# Nanobody Swaps at the Alanine-Rich Helix of a Micromonospora Nucleoid-Associated Protein

A single glutamate was the most distinctive feature of this binding site. It sat on a target helix just after a stretch made up mostly of alanines, a charged side chain beside a surface of small, greasy ones. The target was a nucleoid-associated protein from Micromonospora, and the sequence shown may be one domain of it. Proteins of this class bind and help organize bacterial DNA.

The binder was a nanobody. All structures and outcomes here were computed, not measured: a structure prediction model proposed each complex, and each effect on binding was judged from how that model rated the interface.

Target sequence: MEPAIEDLLAQVHEQQQRIEEIQRSVATMELTGYAGNGDVTVKLKGDGRFTEVTIDPQVLRRYDADTLGQLVLEAVNDGLAKLAAANEARYAPLLGEAQQ

Starting nanobody sequence: QVQLVESGGGLVQPGGSLRLSCAASGSSSSLENVGWYRQAPGKQRELVAHILGDVPPVYADSVKGRFTISRDNAKNTVYLQMNSLKPEDTAVYYCNERRIEYDPKLGRPVVISNSWGQGTQVTVSS

Numbering runs sequentially along each chain and follows no antibody scheme. The glutamate above is target Glu88. In the starting model, binder Arg98 in CDR3 formed a salt bridge with it. Binder Leu52 in CDR2 lay against target Lys82, Ala85 and Ala86, while binder Ile100 and Pro109 in CDR3 covered neighboring alanines. At the edges, binder Glu32 in CDR1 paired with target Lys82, and binder Asp54 in CDR2 hydrogen-bonded to target Tyr34. This design was the first running best.

## Y102F

This candidate replaced binder Tyr102, in CDR3, with phenylalanine. Affinity annotation (Y102F): no predicted departure from the running best, which stayed as it was.

Tyr102 had packed against target Asn77 and Leu80, and Phe102 kept both contacts. The two side chains differ only by a hydroxyl, so the likely reading is that the aromatic ring supplied most of what this position offered.

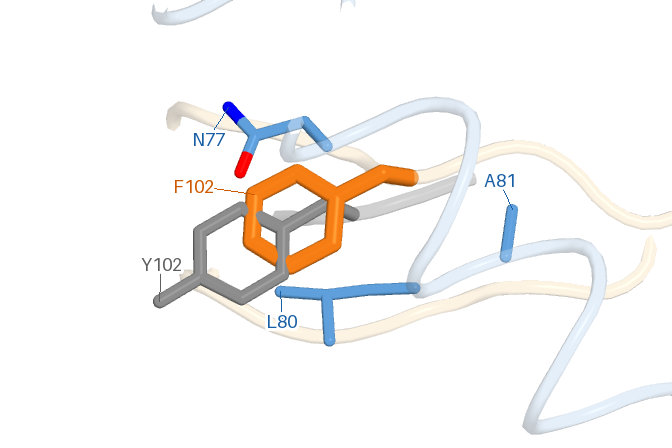
Y102F beside target residues Asn77, Leu80 and Ala81, with the old side chain in gray, the new one in orange and the target in blue. Only one of the repeated predictions is pictured each time, with dashes for its possible hydrogen bonds; only those that persist from model to model count as bonds in the text.

## L52E + D54L + R98N

This candidate combined two CDR2 swaps, Leu52 to glutamate and Asp54 to leucine, with a CDR3 swap, Arg98 to asparagine. The predicted effect of L52E + D54L + R98N on binding was detrimental, and the starting design remained the running best.

Before the change, Leu52 covered Lys82, Ala85 and Ala86 of the target, Asp54 hydrogen-bonded to Tyr34, and Arg98 paired with Glu88. The model gave no trustworthy placement for the variant, so its new contacts could not be read. Asparagine carries no charge to pair with Glu88, which may have contributed, but the three swaps were not separated.

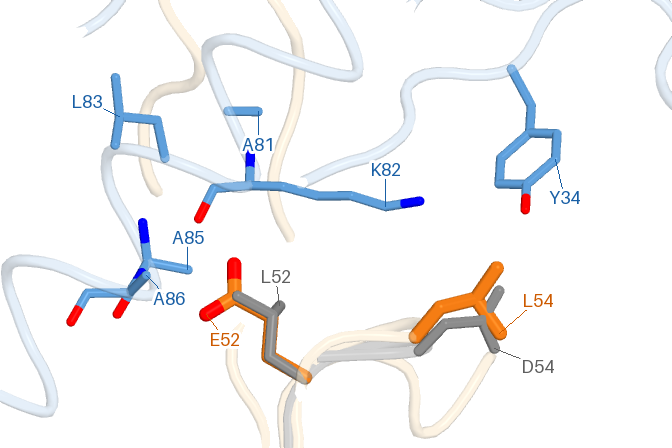
L52E and D54L, laid onto the earlier design's pose, near target residues Tyr34, Ala81, Lys82, Leu83, Ala85 and Ala86.

## L52I + P109I

Here binder Leu52 in CDR2 and Pro109 in CDR3 both became isoleucine. Status of L52I + P109I: predicted affinity retained from the running best, which was not replaced.

Ile52 still lay against target Lys82 and Ala86 but no longer against Ala85, and Ile109 kept the contact with Ala84. Elsewhere, Arg98 lost its packing against Glu88. Isoleucine is also branched and greasy, which probably explains why the pair was tolerated.

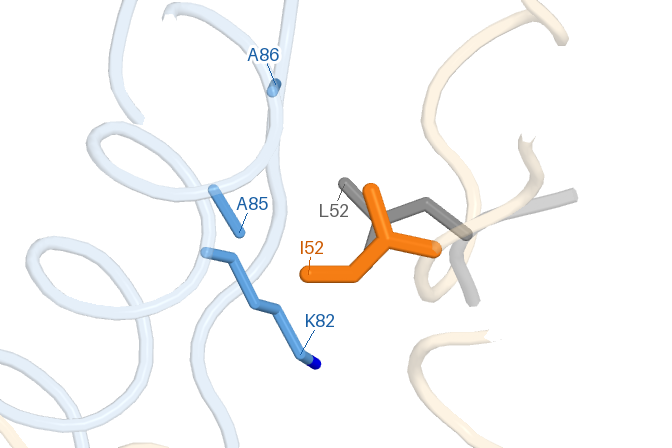
L52I beside target residues Lys82, Ala85 and Ala86.

## E32M + L52Q + P56W

This candidate changed Glu32 in CDR1 to methionine and, in CDR2, Leu52 to glutamine and Pro56 to tryptophan. E32M + L52Q + P56W within the binding region of the binder was predicted to disfavor binding to the target. The starting design was kept.

Glu32 had formed a salt bridge with target Lys82, Leu52 had covered that lysine and two alanines, and Pro56 had only grazed Arg90. The variant had no dependable modelled pose. Methionine cannot replace the charge of Glu32, a plausible part of the decline, although any of the three swaps could have been responsible.

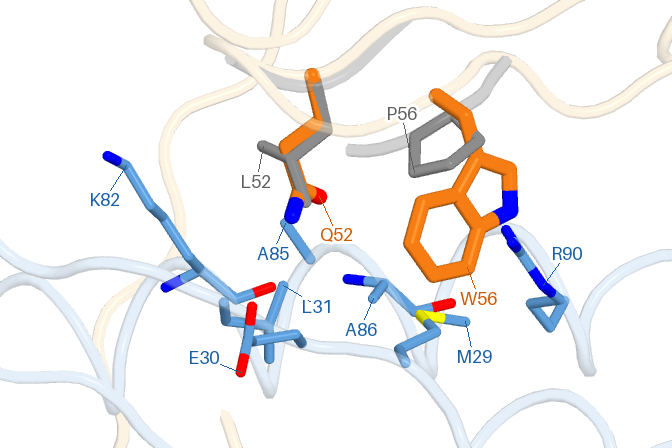
L52Q and P56W, laid onto the earlier design's pose, near target residues Met29, Glu30, Leu31, Lys82, Ala85, Ala86 and Arg90.

## N33V

This single swap put valine in place of binder Asn33, in CDR1. Against the target, the N33V variant was predicted to perform worse than the running best, so the starting design carried on.

Asn33 had made only slight contact with target Ala85, and the model did not place the variant with confidence. Such a minor contact does not explain the decline.

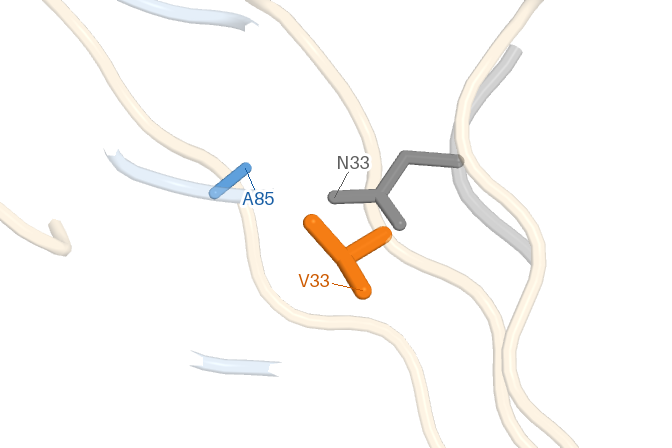
N33V beside target residue Ala85.

## L52F + Y102A

Binder Leu52 in CDR2 became phenylalanine, and Tyr102 in CDR3 became alanine. Affinity annotation (L52F + Y102A): a predicted decline from the running best, which was left unchanged.

Leu52 had rested on target Lys82, Ala85 and Ala86, and Tyr102 on Asn77 and Leu80. No reliable pose emerged for the variant. Alanine lacks the ring that had covered Asn77 and Leu80, a possible reason for the loss, but the bulkier residue at 52 could equally have mattered.

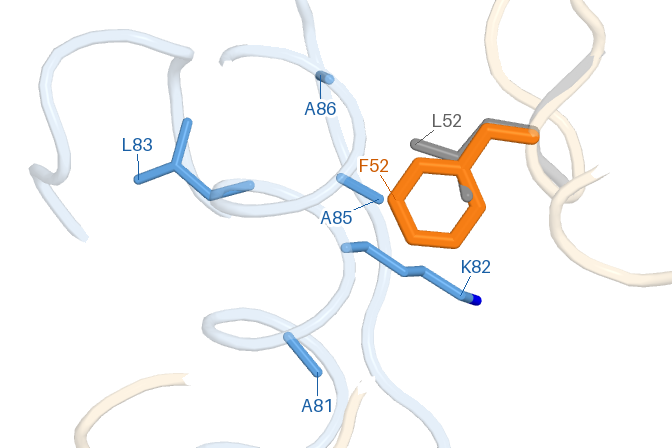
L52F, laid onto the earlier design's pose, near target residues Ala81, Lys82, Leu83, Ala85 and Ala86.

## E32Y + Y102S

Binder Glu32 in CDR1 was changed to tyrosine, and Tyr102 in CDR3 to serine. The predicted effect of E32Y + Y102S on binding was detrimental. The starting design was still the running best.

The swaps removed the acid that had paired with target Lys82 and the ring that had covered Asn77 and Leu80. The model was again unsure where the variant sat. Serine is small and polar, so it probably could not replace the tyrosine ring, though the share owed to each swap is unknown.

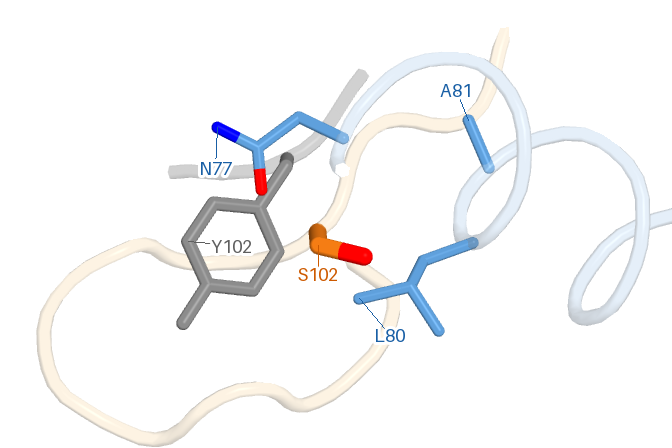
Y102S beside target residues Asn77, Leu80 and Ala81.

## L52M

This candidate tested binder position 52, in CDR2, alone, with methionine replacing leucine. Status of L52M: predicted affinity diminished versus the running best, and the leucine was kept.

Leu52 had packed against target Lys82, Ala85 and Ala86, whereas the methionine variant had no confident placement. Both side chains are greasy, so hydrophobicity alone does not account for the result. Methionine's longer, unbranched shape may have suited the alanine surface less well.

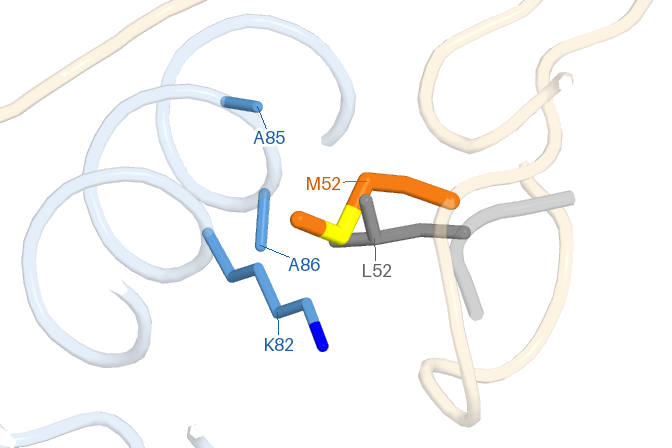
L52M beside target residues Lys82, Ala85 and Ala86.

## V58Y + I100V

Binder Val58 in CDR2 became tyrosine, and Ile100 in CDR3 became the slightly smaller valine. V58Y + I100V within the binding region of the binder was predicted to favor binding to the target, by a large margin. Both swaps were carried forward in a new running best.

Tyr58 packed on target Arg90, as Val58 had. Val100 kept Ala81 and Ala85 but gave up Ala84. The whole pose shifted: binder Tyr37 now hydrogen-bonded to the backbone of Ala89 and packed on Pro93, and Leu47 reached Ala89, while Tyr102 lost Leu80. Tyrosine offers a broader surface to Arg90 than valine does, which may have helped, but the swaps were never tested apart.

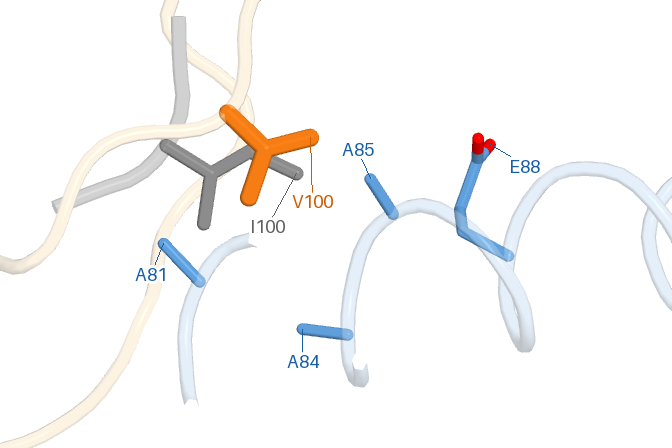
I100V beside target residues Ala81, Ala84, Ala85 and Glu88.

## V111K

On the new background, binder Val111 in CDR3 was changed to lysine. Against the target, the V111K variant was predicted to perform far worse than the running best, so valine was retained.

Val111 had packed on target Glu88. Lysine's positive charge might have been expected to suit that acid, yet the model found no dependable pose. The contacts therefore leave the size of the drop unexplained.

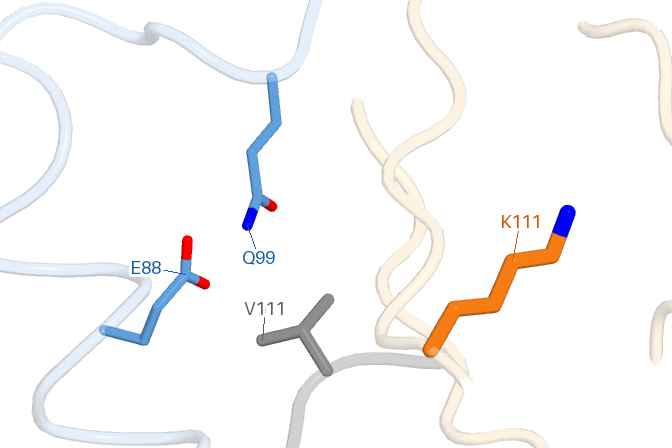
V111K, laid onto the earlier design's pose, near target residues Glu88 and Gln99.

## Y102F, Revisited

The phenylalanine swap at binder position 102 was repeated, now alongside Tyr58 and Val100. Affinity annotation (Y102F): a predicted improvement over the running best. Phe102 was carried forward.

Phe102 packed on target Asn77, just as Tyr102 had in this background. The differences lay elsewhere: binder Asn114 gained a hydrogen bond to Glu97, while Leu52 lost its contact with Lys82 and Val55 lost its packing on Leu31. Because the contact at position 102 itself did not change, it does not explain the gain.

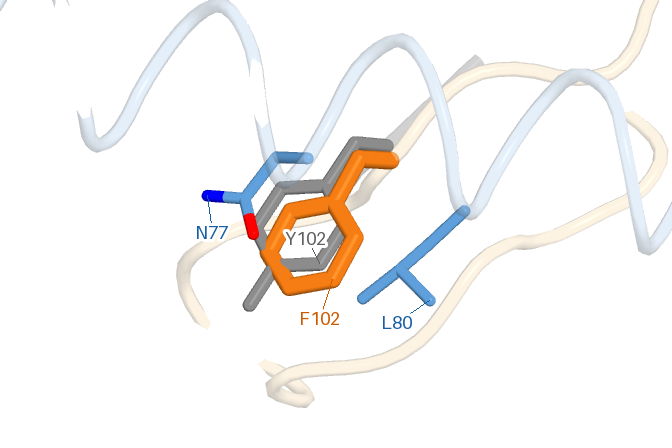
Y102F beside target residues Asn77 and Leu80.

## V55A + V100I + V111K

This candidate trimmed binder Val55 in CDR2 to alanine, returned Val100 in CDR3 to isoleucine, and again placed lysine at position 111. The predicted effect of V55A + V100I + V111K on binding was strongly detrimental, and none of the swaps was kept.

Val55 had only brushed target Met29, Glu30 and Leu31. Val100 had packed on Ala81 and Ala85, and Val111 on Glu88. With no reliable pose for the variant, the contacts could not show which swap did the damage.

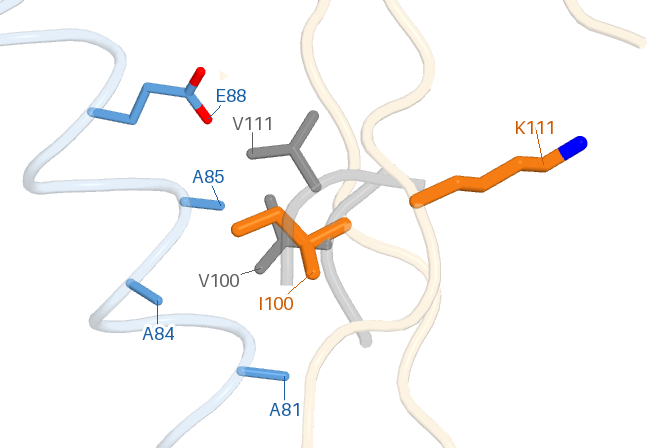
V100I and V111K beside target residues Ala81, Ala84, Ala85 and Glu88.

## P109A

Binder Pro109, in CDR3, was cut back to alanine. Status of P109A: predicted affinity diminished versus the running best, so proline stayed.

Pro109 had packed on target Leu80, Ala81 and Ala84, but Ala109 only skimmed Ala84. Val55 regained Leu31, and Phe102 picked up Leu80 and Ala81, while Asn114 lost its hydrogen bond to Glu97. Alanine's smaller side chain probably covered too little of the helix.

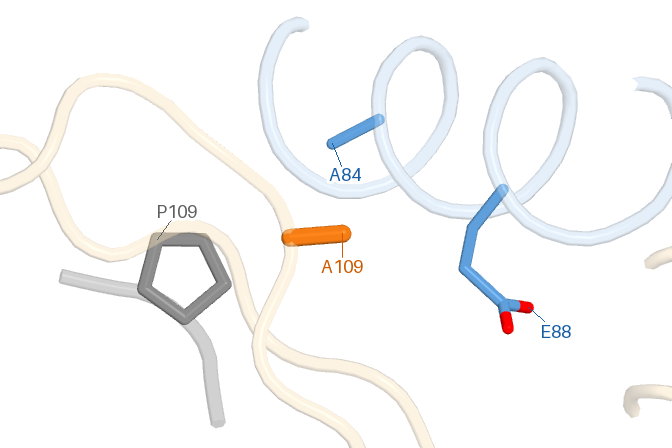
P109A beside target residues Ala84 and Glu88, with the old binder laid onto the new pose.

## V55A + V111K + N114D

This candidate joined Val55 to alanine in CDR2 with two CDR3 swaps, Val111 to lysine and Asn114 to aspartate. V55A + V111K + N114D within the binding region of the binder was predicted to favor binding to the target. All three swaps entered the running best.

Ala55 still lightly touched target Glu30 and Leu31. Lys111 packed on Glu88 and formed a salt bridge with it, as opposite charges would allow. Asp114 gave up the hydrogen bond to Glu97 and sat near Glu88, a like charge. Elsewhere, binder Asp61 gained a salt bridge with Arg24, packing on Glu21 and a hydrogen bond from its backbone to Glu21, while Arg98 lost a salt bridge with Glu97. The gain belongs to the set, as no swap was isolated.

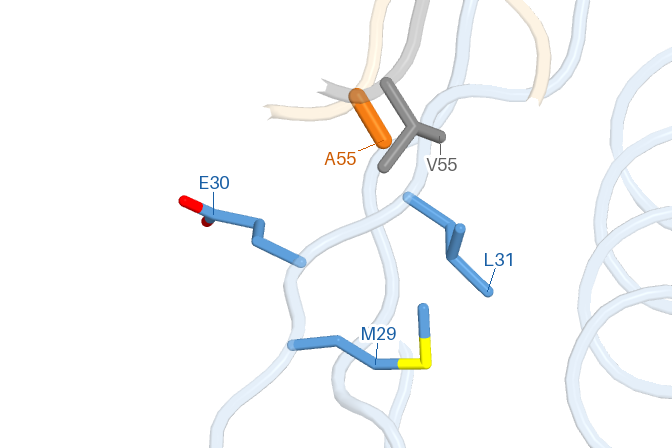
V55A beside target residues Met29, Glu30 and Leu31.

## L52K + R98N

Binder Leu52 in CDR2 became lysine, and Arg98 in CDR3 became asparagine. Against the target, the L52K + R98N variant was predicted to perform far worse than the running best, which kept both original residues.

Leu52 had covered target Ala85 and Ala86, and Arg98 had held its salt bridge with Glu88. The variant could not be placed with confidence. A charged lysine is a poor match for an alanine surface, and asparagine cannot form the salt bridge, so either change may have contributed.

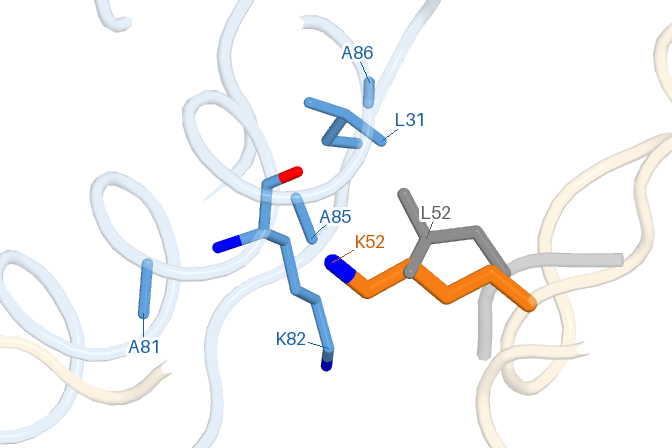
L52K, laid onto the earlier design's pose, near target residues Leu31, Ala81, Lys82, Ala85 and Ala86.

## D54S

Binder Asp54, in CDR2, was replaced alone by serine. Affinity annotation (D54S): a large predicted decline from the running best. Aspartate was kept.

Asp54 had hydrogen-bonded to target Tyr34 and packed against it, but the serine variant had no dependable pose. Serine is also polar, so its smaller size or missing charge may have been the problem.

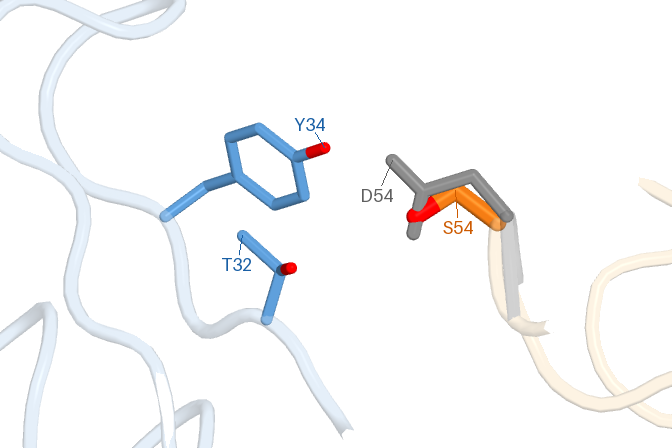
D54S, laid onto the earlier design's pose, near target residues Thr32 and Tyr34.

## The Final Design

The overall best was the design carrying V55A + V58Y + I100V + Y102F + V111K + N114D. It was predicted to bind far better than the starting nanobody, and its interface was modelled with confidence.

Final nanobody sequence: QVQLVESGGGLVQPGGSLRLSCAASGSSSSLENVGWYRQAPGKQRELVAHILGDAPPYYADSVKGRFTISRDNAKNTVYLQMNSLKPEDTAVYYCNERRVEFDPKLGRPVKISDSWGQGTQVTVSS

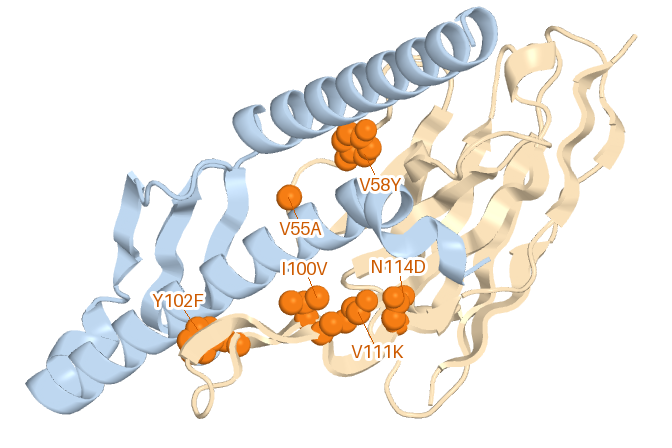
The whole final complex, with the target in pale blue, the binder in pale orange and the side chains that differ from the start as orange spheres.

## What This Target Wants from a Binder

The predictions favored a greasy, well-fitted center. At binder position 52, facing Ala85 and Ala86, leucine was the safest choice. Isoleucine was tolerated alongside P109I, methionine alone was worse, and phenylalanine, glutamate, glutamine and lysine appeared only in combinations that declined. Position 109 favored proline over alanine against Leu80, Ala81 and Ala84, with isoleucine tolerated alongside L52I. Position 100 did well as valine, although its effect was never isolated.

Position 102 favored an aromatic ring near Asn77. Phenylalanine matched tyrosine at first and surpassed it on the later background, while alanine and serine appeared only in losing combinations. Tyrosine at 58, packed on Arg90, came with the largest gain, shared with I100V.

Around that center, the predictions favored matched charge. Arg98 paired with Glu88, and both combinations that replaced it with asparagine declined. Lysine at 111 was more conditional: it failed alone and alongside V55A + V100I, yet succeeded with V55A + N114D, so its background appears to matter. Aspartate at 54, beside Tyr34, was worth preserving, since serine alone was much worse.

Asn33 was also best left alone, though its contacts do not say why. Framework residues Tyr37, Gln44 and Leu47 contributed modelled contacts in the final design, but their side chains were never varied. For this site, the predictions advise against polar or charged residues over the alanines, against shrinking the side chains at 102 and 109, and against giving up the charge that meets Glu88.